User: The target is the alpha-ketoglutarate-dependent dioxygenase AlkB from Fluviicola sp.

Target sequence: MLQFPNAQLYFQTDFLSREESNELYQYLIAAMPWENQQITLFGKTFPCPRLEAFFAADGLTYGYSGNRLTTNSFTPVLAALKKRVEEKAGTDFNAVLVNYYRDGNDSNGWHADNEKELGKNPIIASVSLGETRRFDLKHNSLDLKKQFYLSAGSLLIMAGETQHFWKHQLPKSKKVTTGRINLTFRKIK

Starting minibinder: MDVYEKMEKVYDKFSNAVDKLQKEYGFDTGWSPEVMKEIAEEGVKEIKDDEEIREFFKELLKVLQ

Structure prediction before any mutation:
């Protein structure tokens, strides 16, 4: 575990083998019910700069009236991955947001995973597949920045106060021409 | 300094406005400069009751010219 102010981070580059991660990547590209959320701002519609698919345990919802992601039931493949992630994280999860960044023009801007439904100190576990992408962390009040390169098969766990004091992003990159899938496991209360 | 770095400085300066926009509308700082320019143009026209958000969009337009 890395020692940063107001953060608890665990990063493992080889959580999945190369073969496992490639097989899962190819499977998910074809199998996920990808949605491209259109965000309405000021009467105009703008595309989200990534594709998404959301899965949760039956009876749970995540997202709100302005967020139109369909809630899907866990599949056997996703349930098996969830169980492996739970063993590393030391907690159970009941939801996963799957993001597909088609190439370097896709991104996820600065944010924190701090929705009320996740509780005060959420544990967020992220599995990366496909292309390596840079992942940036920035402390909200201190002049501190950290970067990770999230390669295929890697696992990043953010815990403790991280979502309260740090924001993260996946920036655009002109050099990246192939896709990345990220599976972010969450516990919705 | 390239346009992405200039945009980041504006997001840092107006972090409260960005947080409000994300929570209320699903605003994404990861949109392209072209899309963000259009969003900011509409924001200046349509936001009448939050001067910090209006100022944020005006500053963003200055760097997106």
């Amino acid at each position: 575990m890395l020692q940063f102010p107001n953060a608890q981070l665990y990063f493992q580059t080889d959580f999945l083998s190369r073969e496992e991660s490639n097989e899962l990547y190819q499977y998910l590209i074809a199998a996920m019910p990808w949605e491209n959320q259109q965000i309405t701002l000021f009467g105009k519609t703008f595309p989200c700069p990534r594709l998404e698919a959301f899965f949760a345990a039956d009876g749970l919802t995540y997202g709100y009236s302005g967020n139109r992601l369909t809630t899907n039931s866990f599949t056997p493949v996703l349930a098996a991955l969830k169980k492996r992630v739970e063993e590393k994280a030391g907690t159970d999860f009941n939801a996963v947001l799957v993001n597909y960044y088609r190439d370097g023009n896709d991104s996820n801007g600065w944010h924190a995973d701090n929705e009320k439904e996740l509780g005060k100190n959420p544990i967020i576990a992220s599995v990366s597949l496909g292309e390596t992408r840079r992942f940036d962390l920035k402390h909200n009040s201190l002049d501190l920045k950290k970067q990770f390169y999230l390669s295929a098969g890697s696992l990043l766990i953010m815990a403790g106060e991280t979502q309260h004091f740090w924001k993260h992003q996946l920036p655009k990159s002109k050099k990246v021409t192939t896709g990345r899938i990220n599976l972010t496991f969450r516990k919705i209360k | 300094m390239d346009v992405y770095e200039k945009m980041e400085k504006v997001y840092d300066k107006f972090s409260n406005a960005v947080d409000k926009l994300q929570k209320e509308y699903g605003f994404d700082t990861g949109w392209s400069p072209e899309v963000m320019k259009e969003i900011a143009e509409e924001g200046v026209k349509e936001i009448k009751d939050d001067e910090e958000i209006r100022e944020f969009f005006k500053e963003l337009l200055k760097v997106l010219q």

Model: All structures and binding effects here are computed, not measured, and may be mistaken.

User: Say we put E42Q/E46I into the binder. Both glutamates touch target F42, and E42 also forms a salt bridge with target K44. Gain, loss, or no real change in predicted binding?

Model: No real change, so the starting design remains the incumbent, the best so far. Both new residues touch target F42, and Q42 meets target K44 without the salt bridge, which suggests that bridge is dispensable.

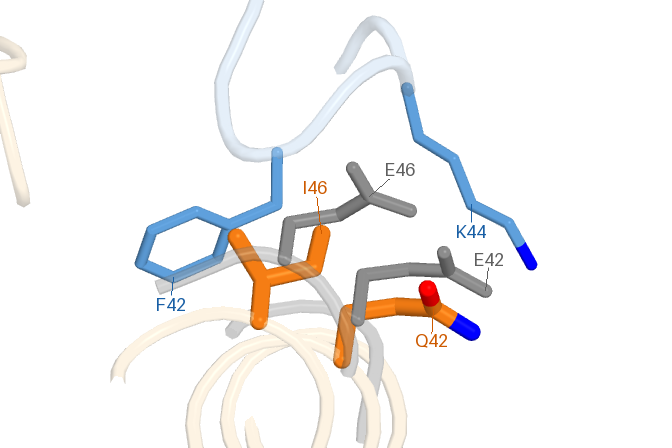
E42Q/E46I beside target F42 and K44, with old side chains gray, new ones orange and target residues blue. Each close-up shows one of several predicted models, with close polar atoms joined by dashes; the text follows the consensus of the predictions, so the two can differ.

User: Binder loop residue W31 lies against target I39, L41, F46 and P49 and hydrogen-bonds to the P47 backbone. Binder V35 touches target F46. Is W31F/V35I a predicted downgrade?

Model: No, an upgrade, and it becomes the incumbent. F31 keeps only target I39, F46 and P49, while I35 still meets target F46. The pair may fit this hydrophobic patch more comfortably, though neither swap can be credited alone.

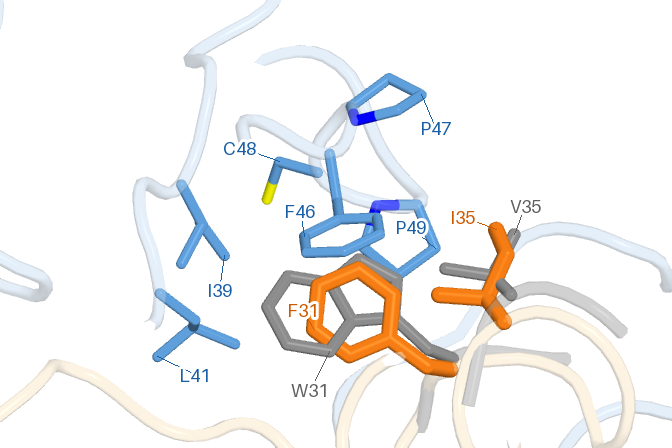
W31F/V35I with target I39, L41, F46, P47 and P49.

User: Binder loop residue G26 grazes target I39 and L41. Classify G26A as enhancing, reducing or neutral for predicted affinity.

Model: Neutral, so the incumbent stays. Alanine also only grazes them, and its methyl group apparently adds little.

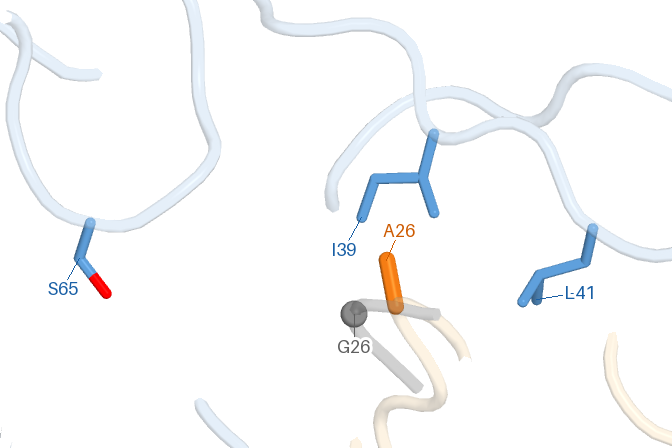
G26A near target I39 and L41.

User: S15, in the binder's second helix, has no lasting target contact. Should we expect a gain, a loss or no real change from S15L?

Model: No real change. Leucine reaches target K138 and K167, and binder Y11 meets target W110, but binder Q22 loses its hydrogen bond to the W110 backbone. These effects may cancel.

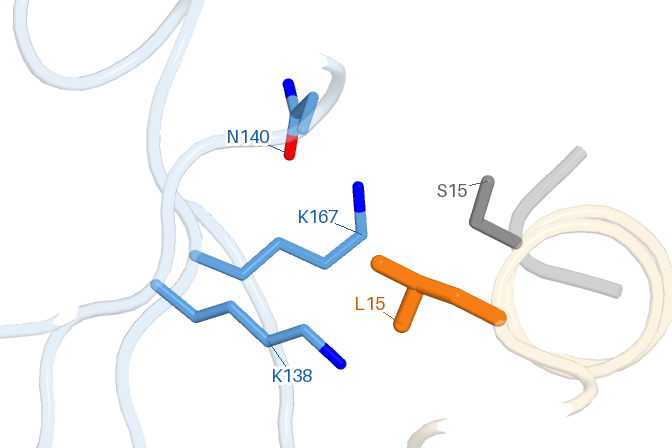
S15L near target K138 and K167.

User: Binder L21 brushes target F42, while binder F31 rests on target I39, F46 and P49. Is L21V/F31I modelled as a downgrade?

Model: No, essentially a lateral move. V21 loses contact and I31 only skims target I39 and K172. Binder D28 and E38 lose their salt bridges, and E38 leaves target F46. The contacts don't explain why this mutant holds up.

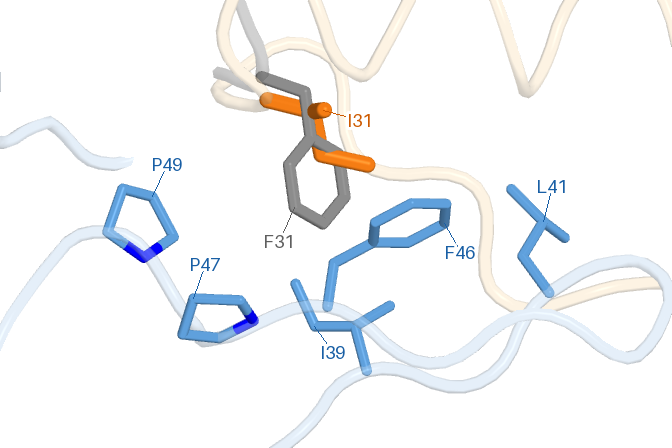
F31I with target I39, F46 and P49.

User: E8, in the binder's first helix, hydrogen-bonds to target W110 and Q169, and binder G26 grazes target I39 and L41. How would you classify E8H/G26H?

Model: Predicted to reduce affinity. Both histidines make only glancing contact. Losing the glutamate's hydrogen bonds is a plausible cause, though a bulky ring in the loop could contribute.

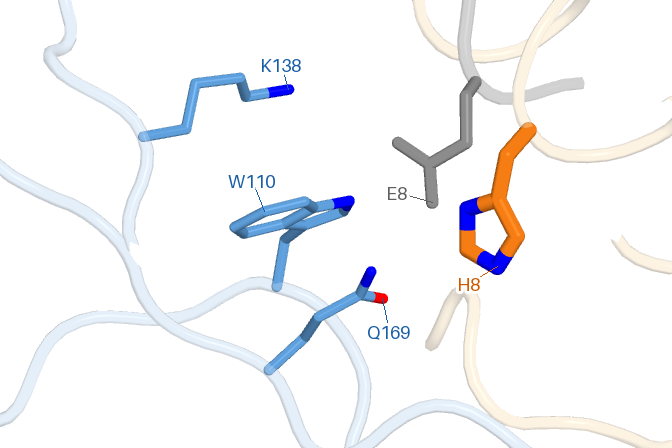
E8H beside target W110 and Q169.

User: E8A/D19E replaces that same glutamate and binder D19, which forms a salt bridge with target K167. Gain, loss or no real change?

Model: A predicted loss. E19 keeps the bridge, but A8 has no stable contact, and binder I39 leaves target F42. This again suggests that E8's hydrogen bonds matter, without isolating them.

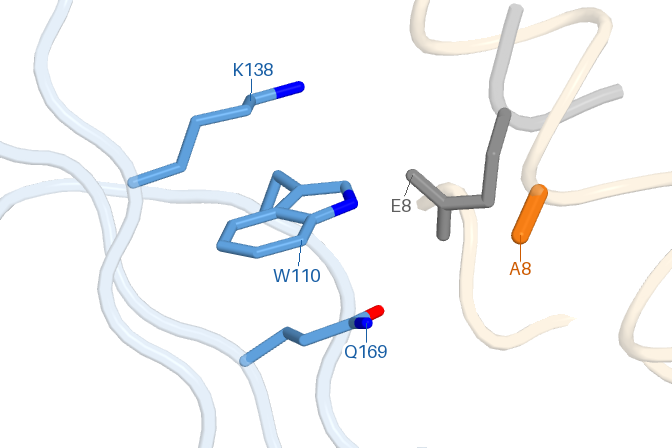
E8A beside target W110 and Q169.

User: Binder D19 pairs with target K167, and G43, in the binder's third helix, just reaches target F42. Should D19W/G43I count as a downgrade?

Model: Yes, a large predicted one. The mutant has no reliable placement on the target, so its contacts can't be read. Removing the charge pair or crowding the glycine's space could be responsible.

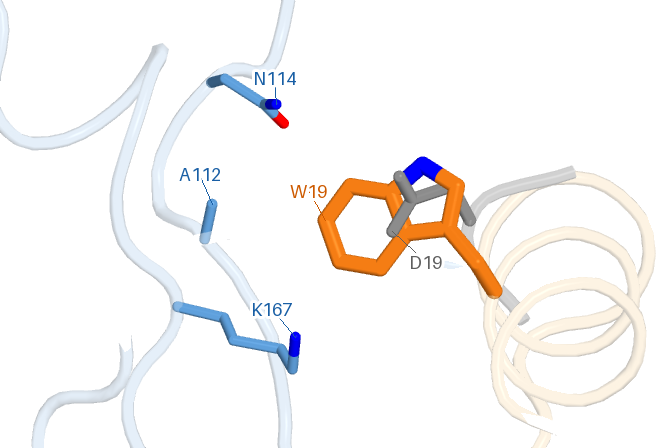
D19W near target A112, N114 and K167.

User: Binder Y4 lightly touches target K172, and binder F31 sits on target I39, F46 and P49. Which class does Y4R/F31I fall into?

Model: Strongly affinity-reducing in the prediction, with no trustworthy bound arrangement. F31I is tolerated alongside L21V, so suspicion falls on Y4R or the combination. Arginine might repel target K172.

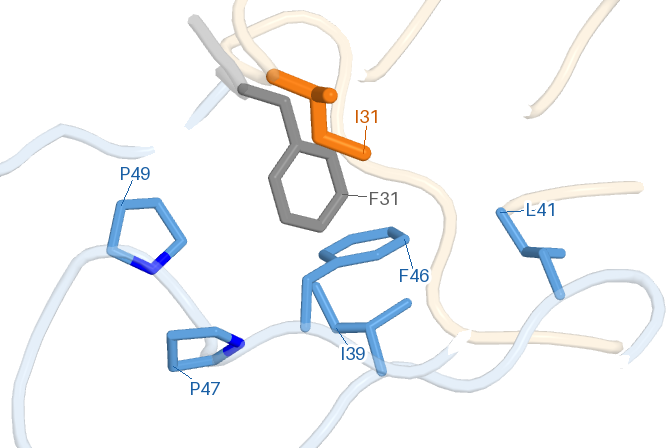
F31I among target I39, L41, F46 and P49.

User: Binder Y11 has no consistent target contact, while binder E42 touches target F42 and pairs with target K44. Does Y11S/E42F bring a gain, a loss or neither?

Model: A predicted loss. The new phenylalanine touches both target residues without the salt bridge. E42Q/E46I sheds that bridge harmlessly, so the ring's bulk, or serine weakening the binder's first helix, seems likelier.

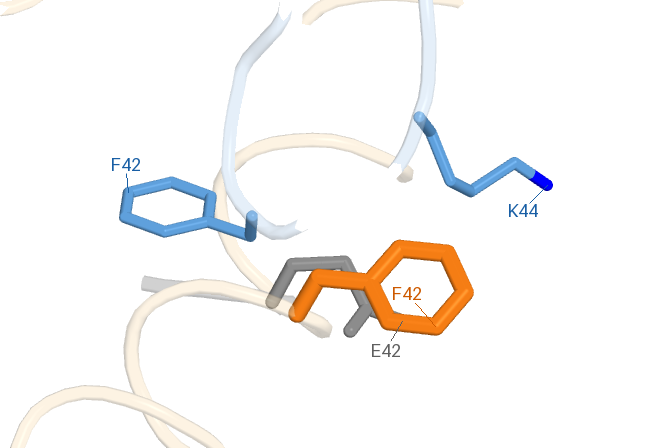
E42F against target F42 and K44.

User: The backbone of binder G30 hydrogen-bonds to target S107 and K172, and neighboring binder F31 covers the hydrophobic patch. Is G30D/F31N a step down?

Model: Yes, a steep one in the prediction, leaving no dependable docking. Aspartate may distort a loop that needs glycine's flexibility, while asparagine puts a polar group against a greasy surface.

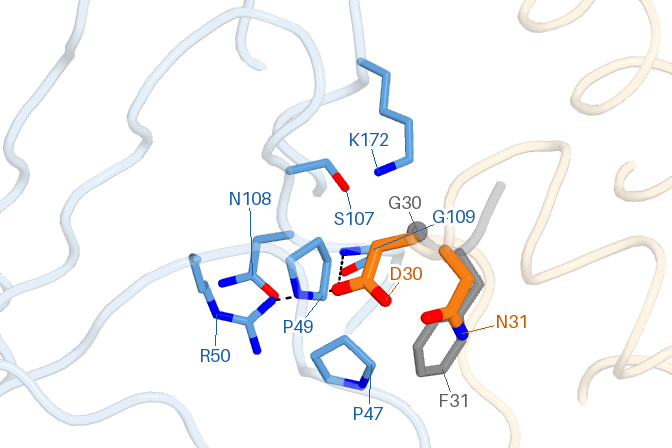
G30D/F31N near target P49, S107 and K172.

User: Classify E8W/G30A. Binder E8 hydrogen-bonds to target W110 and Q169, and binder G30 to target S107 and K172.

Model: Expected to reduce affinity sharply. W8 lies against target W110 and K145, and A30 against target S107 and N108, but both sets of hydrogen bonds vanish. Packing seems a poor substitute, though the two swaps' effects can't be separated.

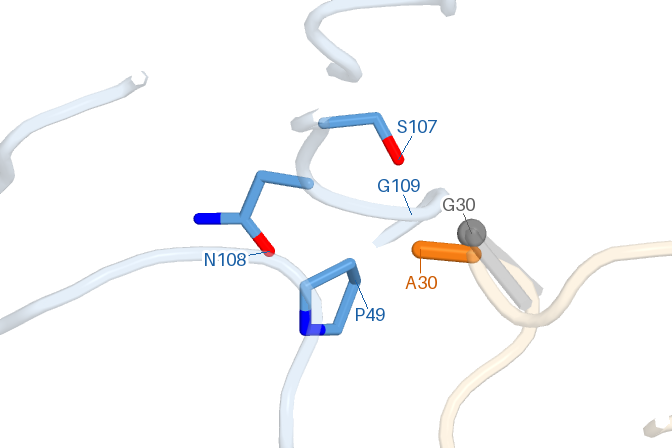
G30A beside target S107 and N108.

User: Say we make E42L alone, replacing the glutamate that touches target F42 and pairs with target K44. Gain, loss or no real change?

Model: A predicted gain, and this mutant is the new incumbent. Leucine touches target F42 and K44 and adds target F46, although binder I39 loses target F42. A nonpolar side chain apparently serves better beside these two rings than a salt bridge does.

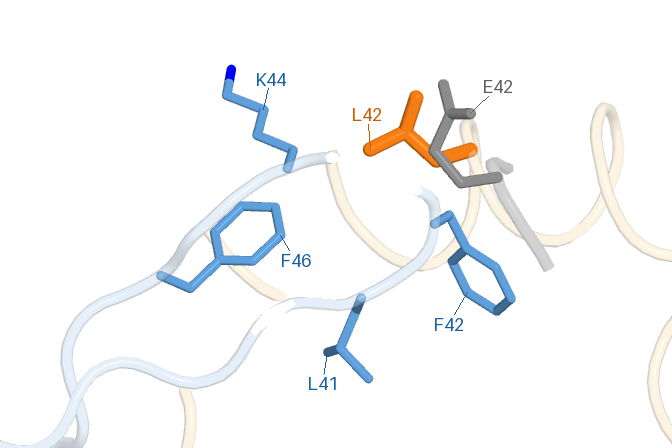
E42L with target F42, K44 and F46.

User: Binder D19 pairs with target K167, while binder E38 pairs with target K44 and leans on target F46. Is D19E/E38A a downgrade?

Model: Yes, a large predicted drop, with no convincing placement. Alanine removes both charge and reach, and the longer acid at binder position 19 may fit less well. Both mutants carrying D19E fare worse, so E38A can't take the blame alone.

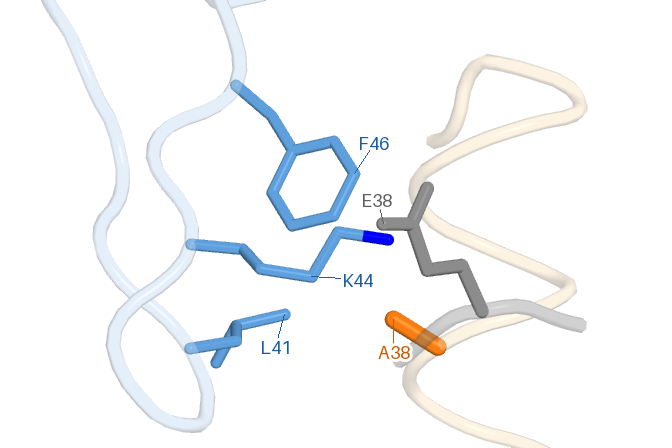
E38A near target K44 and F46.

User: Y25, in the binder's second helix, rests against target F42. Is Y25W enhancing, reducing or neutral?

Model: Neutral for predicted affinity. Tryptophan keeps the same contact, and its larger ring seems to find nothing extra.

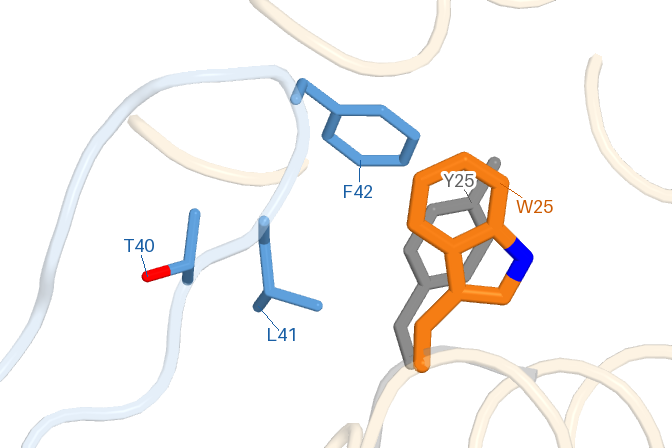
Y25W beside target L41 and F42.

User: Binder L42 contacts target F42, K44 and F46. Would L42F mean a gain, a loss or little change?

Model: A large predicted loss. The ring keeps target F42 and K44 but misses F46. Shape appears to matter here as well as hydrophobicity, consistent with Y11S/E42F.

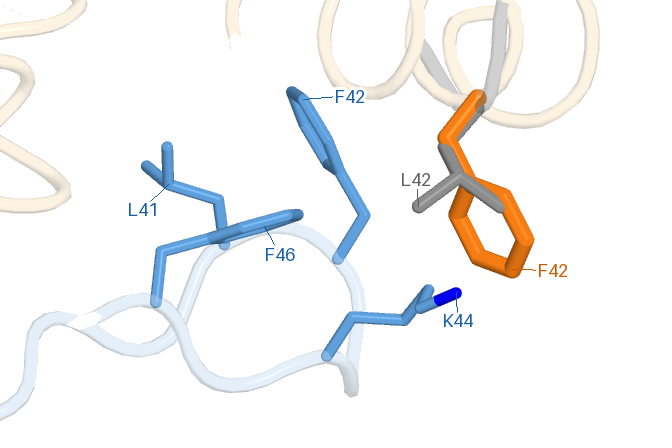
L42F with target F42, K44 and F46.

User: Binder loop residue D28 pairs with target R50 and hydrogen-bonds to the backbone of target G109. Binder E46 touches target F42. Is D28E/E46N a downgrade?

Model: No, a predicted upgrade that becomes the incumbent. E28 keeps both polar links and reaches target P49, which binder F31 gives up. N46 still touches target F42. The longer acid may fit better, or removing the binder's charge at 46 may help.

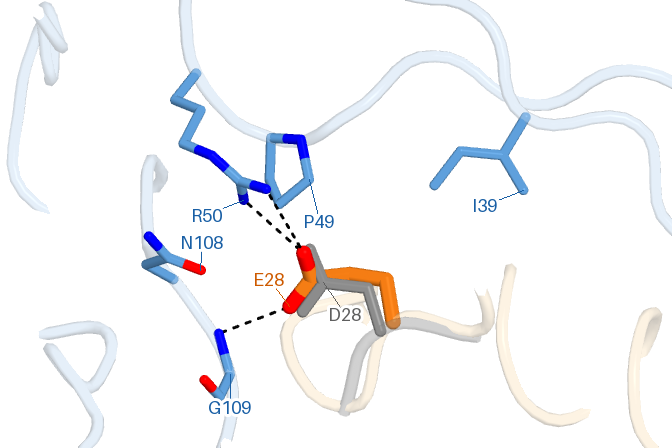
D28E with target P49, R50 and G109.

User: Binder D12 forms a salt bridge with target K138, and binder K62 has no regular target contact. How does D12E/K62E classify?

Model: Neutral in the prediction, so the incumbent stands. E12 pairs with target K145 instead, and E62 stays uninvolved. Binder Y4 gains target K174, and binder F31 regains target P49. One lysine partner may be about as good as the other.

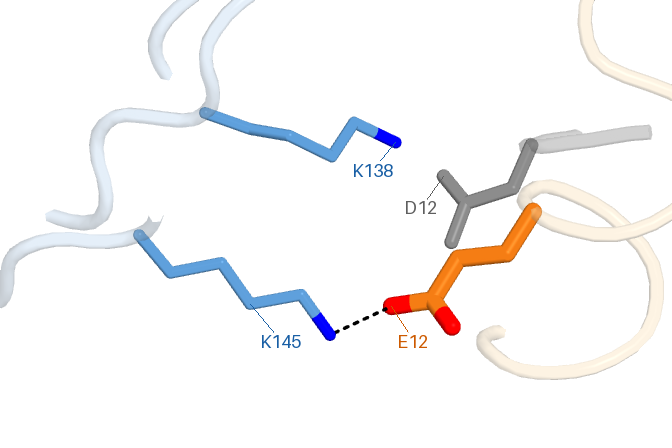
D12E near target K138 and K145.

User: Which design comes out best, and what does this target want?

Model: The best carries D28E/W31F/V35I/E42L/E46N. It is predicted to bind far better than the start, with a confidently modelled interface.

Final sequence: MDVYEKMEKVYDKFSNAVDKLQKEYGFETGFSPEIMKEIAELGVKNIKDDEEIREFFKELLKVLQ

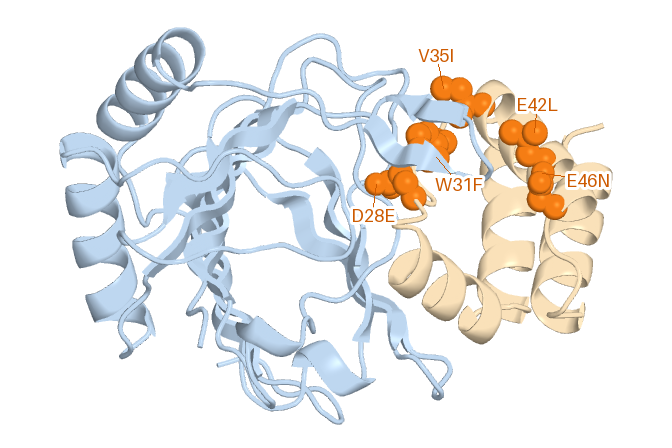
The final complex, with the target pale blue, the binder pale orange and side chains that differ from the start as orange spheres.

The predictions favor largely hydrophobic cover over target I39, L41, F42 and F46, supplied by binder Y25, F31, I35, I39, L42, I47 and F57. Leucine at binder 42 has the clearest support, beating glutamate and phenylalanine in single swaps. W31F/V35I and D28E/E46N are supported only as pairs.

Around that patch, they favor binder acids facing the target's positive charges: D12 with K138, D19 with K167, E28 with R50 and E38 with K44. They also favor keeping binder E8 to hydrogen-bond with target W110, and glycine at binder 30 for its backbone bonds to target S107 and K172.

Extra bulk at binder 15 or 25 brings no predicted benefit. Avoid phenylalanine at binder 42, and be wary of replacing binder E8, D19, G30 or E38. Every mutant that does so is predicted to bind worse, although each also carries a second swap.